# A nanobody against ribosomal protein bS16

The target was bS16, a protein of the small subunit of bacterial ribosomes. The binding site combined strand residues, an arginine-rich loop and a helical face bearing aromatic side chains.

Target sequence: MLKIRLARGGAKKRPFYSIVVTDSRNPRDGRFLEKLGTYNPMLARDHADRITLNDERATHWLKFGAQPTDRVARFLADRGLRAPVVHKETPKQSAPKAKAQERAKAAADAA

Starting nanobody sequence: QVQLVESGGGSVQAGGSLRLSCAASGRTSSLHAMAWFRQAPGKERENVAVIWFIGDLTYYAESVKGRFTISRDNAKNTVYLQMNSLKPEDTAVYYCAAMSSGDSPFDTESAYDYWGQGTQVTVSS

Residues are numbered sequentially along each chain, without an antibody numbering scheme. Every structure and binding outcome here was computed, and nothing was measured. Each trial altered the template, meaning the best design up to that point, and was judged against it.

## CDR1 and CDR2 at the target's loop

Trial 1 combined His32→Trp in CDR1 with Asp56→Glu in CDR2 and was expected to help binding greatly. The binder's His32 had hydrogen-bonded to the backbone of target Phe32. Tryptophan instead lay against target Arg31 and Phe32, a setting that suits a broad aromatic ring, and the backbone of binder Leu31 gained a hydrogen bond to Arg31. Glu56 only grazed target Asp23 and Arg25. The contacts suggested a larger role for tryptophan, though neither substitution was tested alone. Both entered the template.

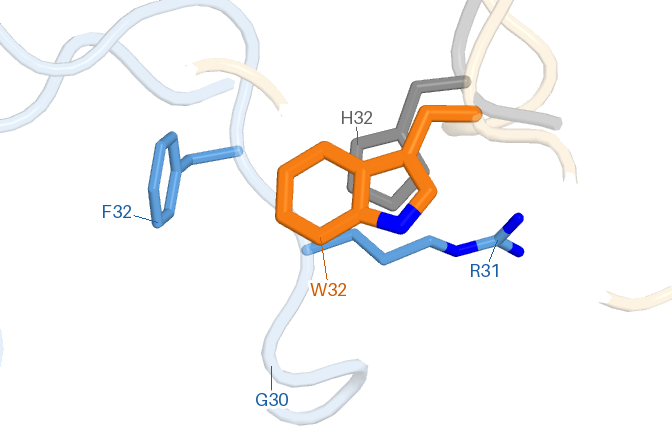
His32→Trp beside target Gly30, Arg31 and Phe32, with the old side chain gray, the new one orange and target residues blue. These views use one predicted model apiece and draw its polar contacts as dashes; only those that persist from model to model count as bonds in the text.

## CDR3 between strand and helix

Trial 2 made the substitution Phe106→Gly, which was expected to hurt severely. The phenylalanine had rested against His60 and Trp61 of the target helix while its backbone hydrogen-bonded to target Glu34. Without it, the binder could not be placed reliably. Glycine probably both emptied this aromatic contact and loosened CDR3.

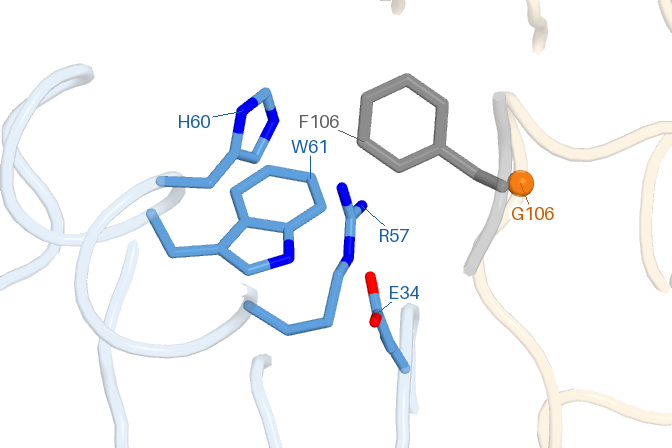
Phe106→Gly with target Glu34, Arg57, His60 and Trp61.

In trial 3, Met99→Arg and Asp107→Gln were together expected to help. Binder position 99 had no persistent contact with the target in either form. At 107, a salt bridge to target Arg57 became a hydrogen bond from a neutral amide. A charge pair was evidently dispensable there, but the contacts did not explain the gain. Both substitutions were carried forward.

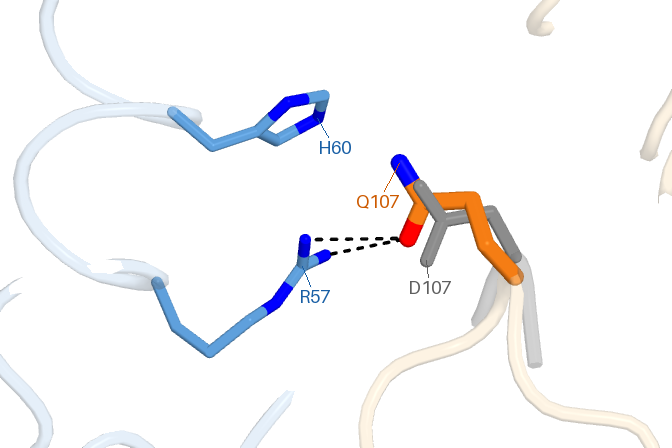
Asp107→Gln with target Arg57 and His60.

Trial 4 paired Ser104→Asp with Pro105→Glu, and the two were expected to hurt badly. The serine had brushed target Glu34 and the proline had leaned on target Arg57, but the variant had no dependable pose. Acidic side chains near Glu34 may have been repelled, or CDR3 may have needed the stiffness of proline.

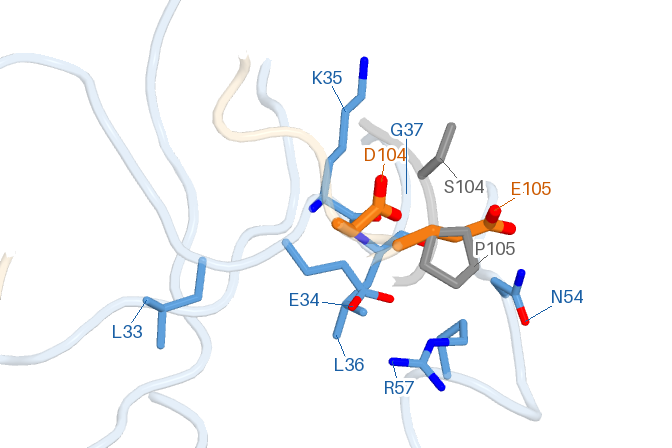
Pro105→Glu and Ser104→Asp laid onto the template's pose, near target Glu34, Lys35 and Arg57.

Ser104→Arg and Phe106→Tyr, in trial 5, were expected to make little difference. Arginine touched target Glu34 as lightly as serine had, forming no salt bridge. Tyrosine preserved the ring contacts with target His60 and Trp61 and added a hydrogen bond to His60, while binder Tyr59 lost contact with target Phe64. Gain and loss may have cancelled, and the template stayed unchanged.

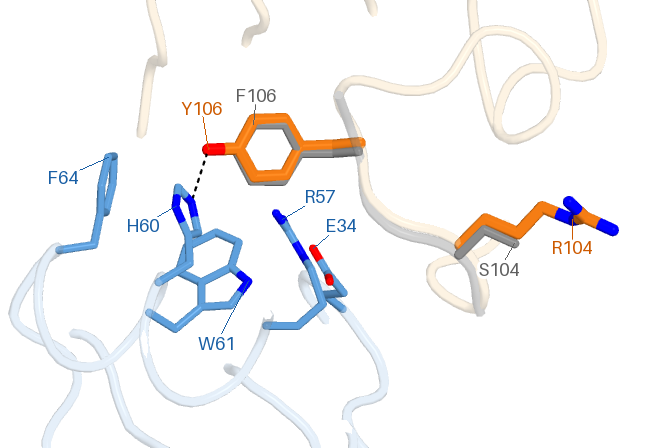
Phe106→Tyr and Ser104→Arg with target Glu34, Arg57, His60, Trp61 and Phe64.

## The hydrophobic patch and the strand edge

Trial 6 introduced Leu57→Phe in CDR2, a substitution expected to help. Like leucine, phenylalanine sat against the target's hydrophobic patch of Leu2, Leu33, Trp61 and Phe64. In addition, the backbones of binder residues 56 and 57 now hydrogen-bonded to target Asp23, and Glu56 settled against target Arg25. The larger ring probably filled the patch better and seated the adjoining backbone. Phe57 joined the template.

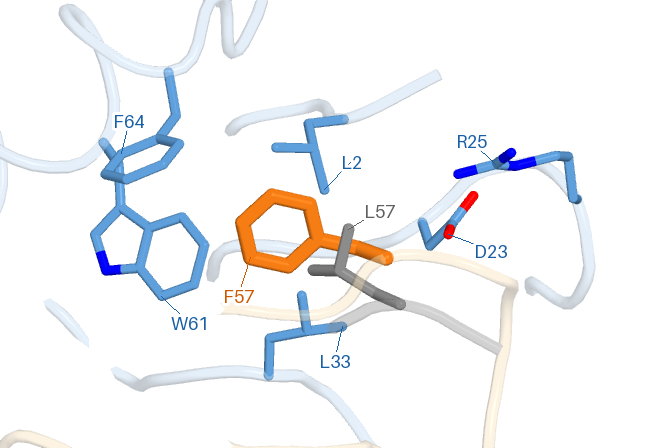
Leu57→Phe among target Leu2, Asp23, Arg25, Leu33, Trp61 and Phe64.

A large loss came in trial 7, where Tyr59→Arg and Gly102→Ser were expected to hurt. The tyrosine in CDR2 had lain against target Phe64, and the glycine in CDR3 had formed a backbone-to-backbone hydrogen bond with target Lys35. No credible pose remained. Either a charge in place of the ring or a side chain crowding the strand could have been responsible.

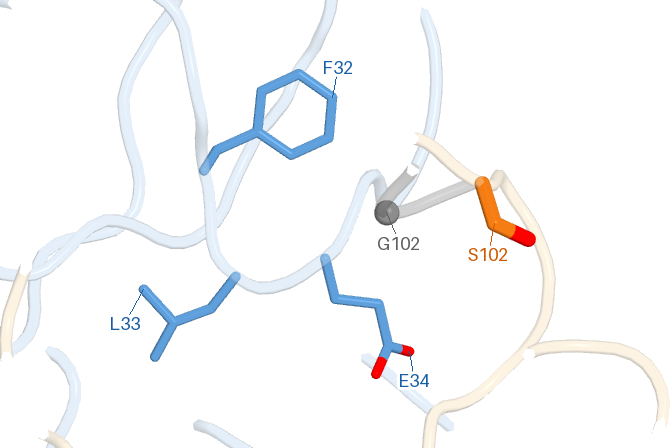
Gly102→Ser laid onto the template's pose, beside target Phe32, Leu33 and Glu34.

Trial 8 brought Glu56→Leu together with Tyr59→Asn and was expected to hurt considerably. By this stage Glu56 formed a salt bridge with target Arg25 as well as its backbone bond to Asp23. Leucine, unable to pair with a charge, kept no lasting target contact. Asn59 still reached target Phe64, but the backbone bonds from binder Phe57 to Asp23 and from binder Phe106 to Glu34 disappeared. Either substitution might have unsettled them.

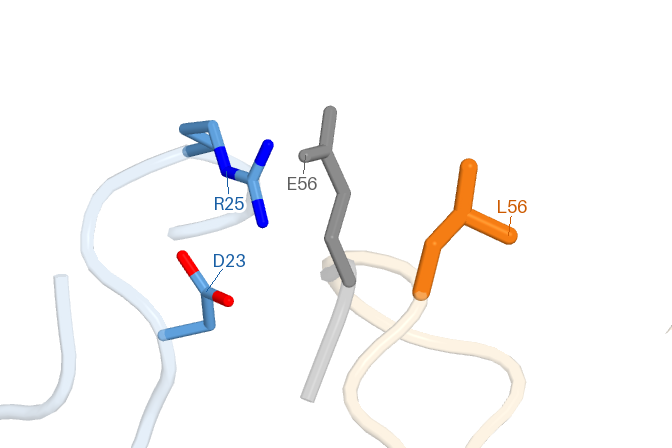
Glu56→Leu with target Asp23 and Arg25.

With Phe57→Leu and Gly102→Ala, trial 9 was expected to hurt heavily. The modelled pose became unreliable, leaving neither the hydrophobic contacts of residue 57 nor the bond from residue 102 to target Lys35 assured. Since earlier templates had docked with Leu57, suspicion fell on alanine. Even a methyl group may have obstructed the close approach of the two backbones.

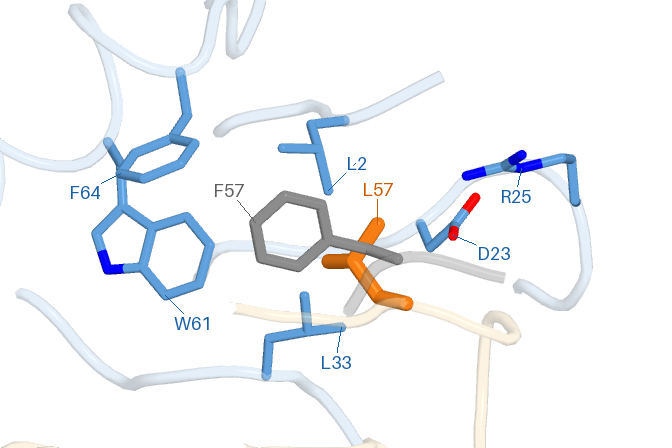
Phe57→Leu laid onto the template's pose, among target Leu2, Asp23, Arg25, Leu33, Trp61 and Phe64.

Trial 10 tested Tyr59→His alone, and it was expected to hurt markedly. Histidine retained the contact with target Phe64 and also reached target His60. Yet binder Phe57 and Phe106 lost their backbone bonds to target Asp23 and Glu34, just as they had with Asn59. This suggested that tyrosine's larger ring supported the seating of both loops in a way that merely touching Phe64 did not.

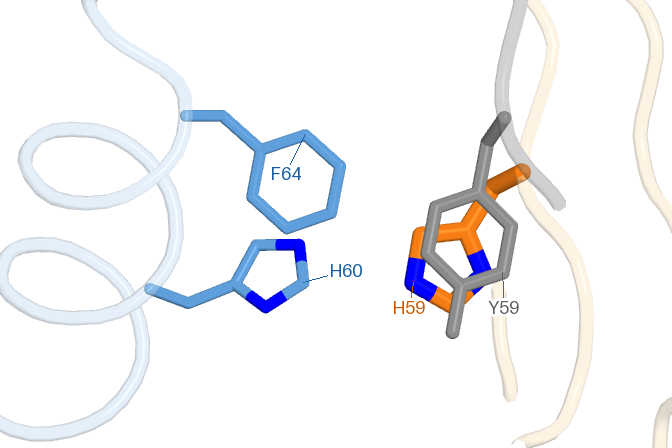
Tyr59→His with target His60 and Phe64.

## The rim of the interface

Ser29→Val, the CDR1 substitution of trial 11, was expected to hurt a great deal. Serine had only skimmed target Arg31, valine made no consistent contact, and the binder adopted a different pose. So faint a contact did not account for the result, although a branched, nonpolar side chain might have reshaped CDR1.

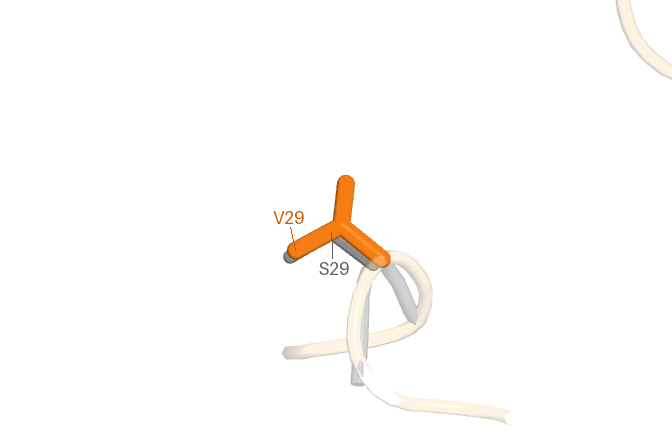
Ser29→Val with the earlier binder laid onto the new pose, and no target residue close enough to be drawn.

In trial 12, Pro105→Trp was expected to hurt substantially. Tryptophan kept proline's contact with target Arg57 and extended to His60. Over in CDR2, however, binder Glu56 and Phe57 lost their backbone bonds to target Asp23, and Glu56 no longer lay closely against Arg25. Added bulk or lost rigidity in CDR3 may have disturbed the fit across the interface.

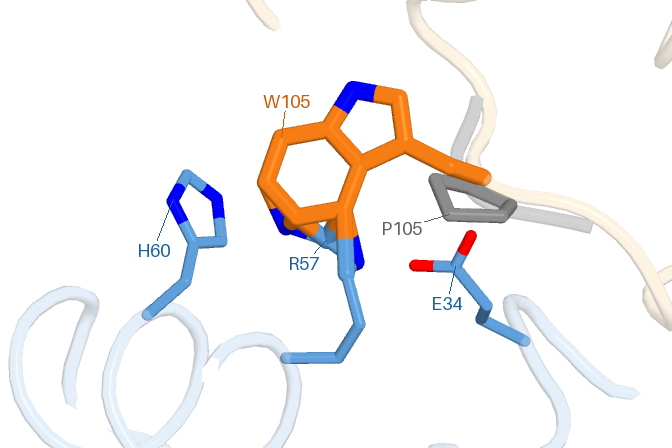
Pro105→Trp with target Glu34, Arg57 and His60.

## Contacts around the target's strand

Trial 13 joined Phe53→Met to Gly102→Asp, a pair expected to hurt sharply. The binder's Phe53 had made only glancing contact with target Asn26 and Arg31, whereas Gly102 had bonded to the backbone of Lys35. The variant's placement was uncertain. Every replacement of Gly102 had ended this way, which implied a need for glycine, although each had come with a second substitution.

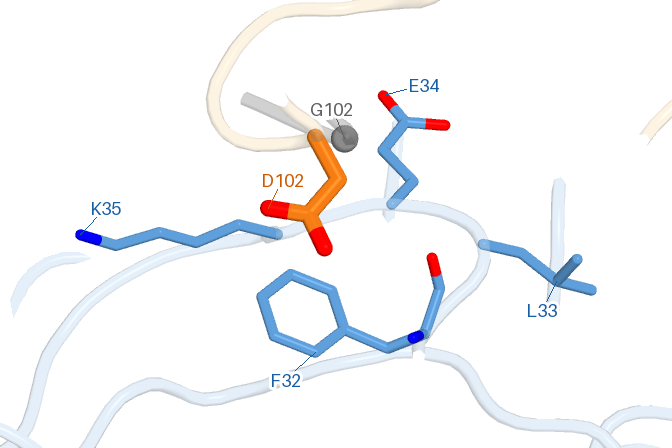
Gly102→Asp with target Phe32, Leu33, Glu34 and Lys35.

The substitution in trial 14 was Trp52→Lys, and it was expected to hurt profoundly. This CDR2 tryptophan had nestled against target Leu33 and Trp61 while hydrogen-bonding to the Leu33 backbone. With lysine, no trustworthy complex emerged. A flexible, charged chain presumably could not replace a rigid ring that supplied both nonpolar surface and a well-placed hydrogen-bond donor.

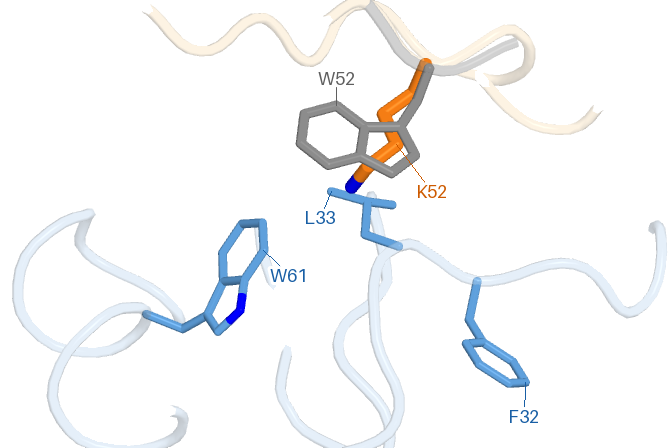
Trp52→Lys laid onto the template's pose, with target Phe32, Leu33 and Trp61.

Trp32→Tyr and Phe57→Pro made up trial 15 and were expected to hurt greatly. Tyrosine maintained the contacts with target Arg31 and Phe32, and binder Ser29 gained a backbone bond to Arg31. Proline, by contrast, touched only Leu2 of the hydrophobic patch. Its backbone did not bond to target Asp23, and binder Glu56 lost its hold on Asp23 and Arg25. Proline, small and lacking a backbone NH, was the likelier cause.

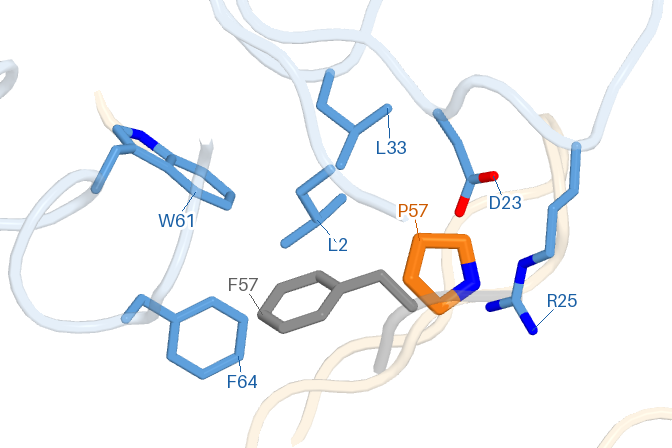
Phe57→Pro with target Leu2, Asp23, Arg25, Leu33, Trp61 and Phe64.

Trial 16 combined Ile54→Tyr with Phe57→Ile and was expected to hurt, though more moderately. Tyr54 kept isoleucine's contacts with target Asn26, Arg31, Phe32 and Leu33, reached Asp23, and added hydrogen bonds to the backbone of target residues 31 to 33. Ile57 touched Leu2, Asp23 and Leu33 but lost Trp61, Phe64 and the backbone bond to Asp23. Binder Glu56 again let go of Asp23 and Arg25. The new hydrogen bonds apparently did not offset these losses, and the effect of Tyr54 alone remained unknown.

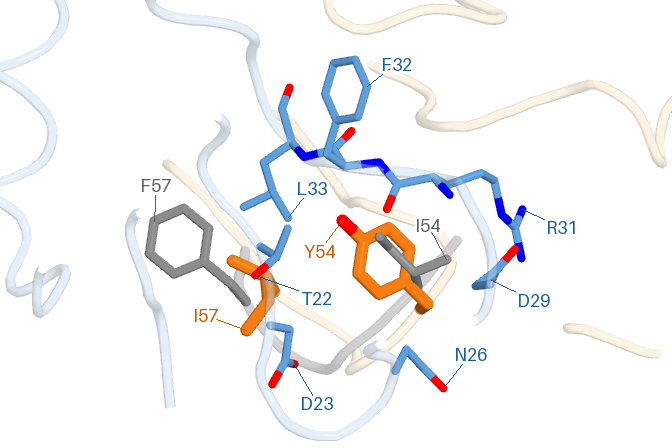
Ile54→Tyr and Phe57→Ile near target Asp23, Asn26, Arg31, Phe32 and Leu33.

In trial 17, Trp32→Asn and Gln107→Asp were expected to hurt severely. Asparagine traded the ring contacts for a hydrogen bond to the backbone of target Phe32, and aspartate restored the salt bridge to target Arg57, so both resembled the starting design. The pose shifted, binder Leu31 and Glu56 lost their backbone bonds to target Arg31 and Asp23, and binder Ile54 left Asn26. The result was consistent with a need for aromatic bulk at position 32, but did not isolate it.

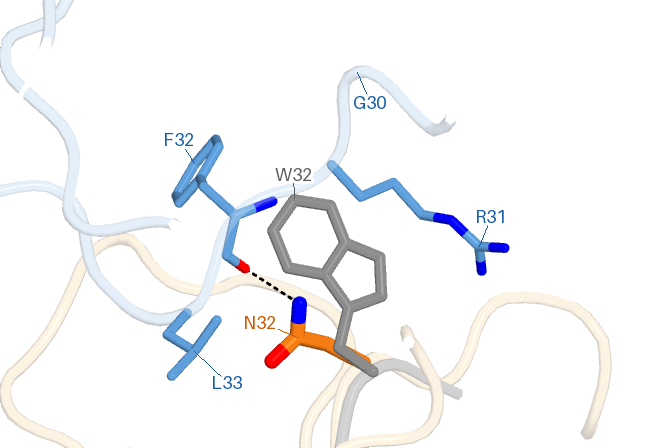
Trp32→Asn with target Gly30, Arg31, Phe32 and Leu33.

## The whole interface

The best design overall was the template from trial 6, carrying His32→Trp, Asp56→Glu, Leu57→Phe, Met99→Arg and Asp107→Gln. Its interface was modelled with confidence, and it was predicted to bind far better than the starting nanobody.

Final sequence: QVQLVESGGGSVQAGGSLRLSCAASGRTSSLWAMAWFRQAPGKERENVAVIWFIGEFTYYAESVKGRFTISRDNAKNTVYLQMNSLKPEDTAVYYCAARSSGDSPFQTESAYDYWGQGTQVTVSS

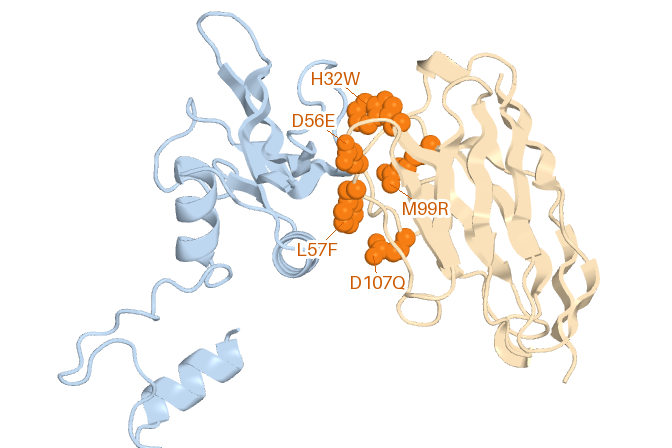
The final complex, with the target pale blue, the binder pale orange and side chains that differ from the start shown as orange spheres.

The predictions favored large aromatic binder residues over the target's nonpolar surfaces: Trp52 against Leu33 and Trp61, Phe57 in the patch of Leu2, Leu33, Trp61 and Phe64, Tyr59 against Phe64, and phenylalanine or possibly tyrosine at 106 against His60 and Trp61. At the target's loop they favored Trp32 against Arg31 and Phe32, with Ile54 alongside and an acidic Glu56 facing Arg25. In CDR3 they favored Gly102 against the Lys35 backbone, with compact Pro105 and neutral Gln107 beside target Arg57. The evidence for positions 32, 54, 56, 102 and 107 came only from paired substitutions.

The predictions disfavored shrinking or charging the aromatic anchors, adding a side chain at 102, and placing tryptophan at 105, acids at both 104 and 105, or valine at 29. Above all, they favored preserving the backbone hydrogen bonds to target Asp23, Glu34 and Lys35, since extra side-chain contacts did not rescue the variants that lost any of them.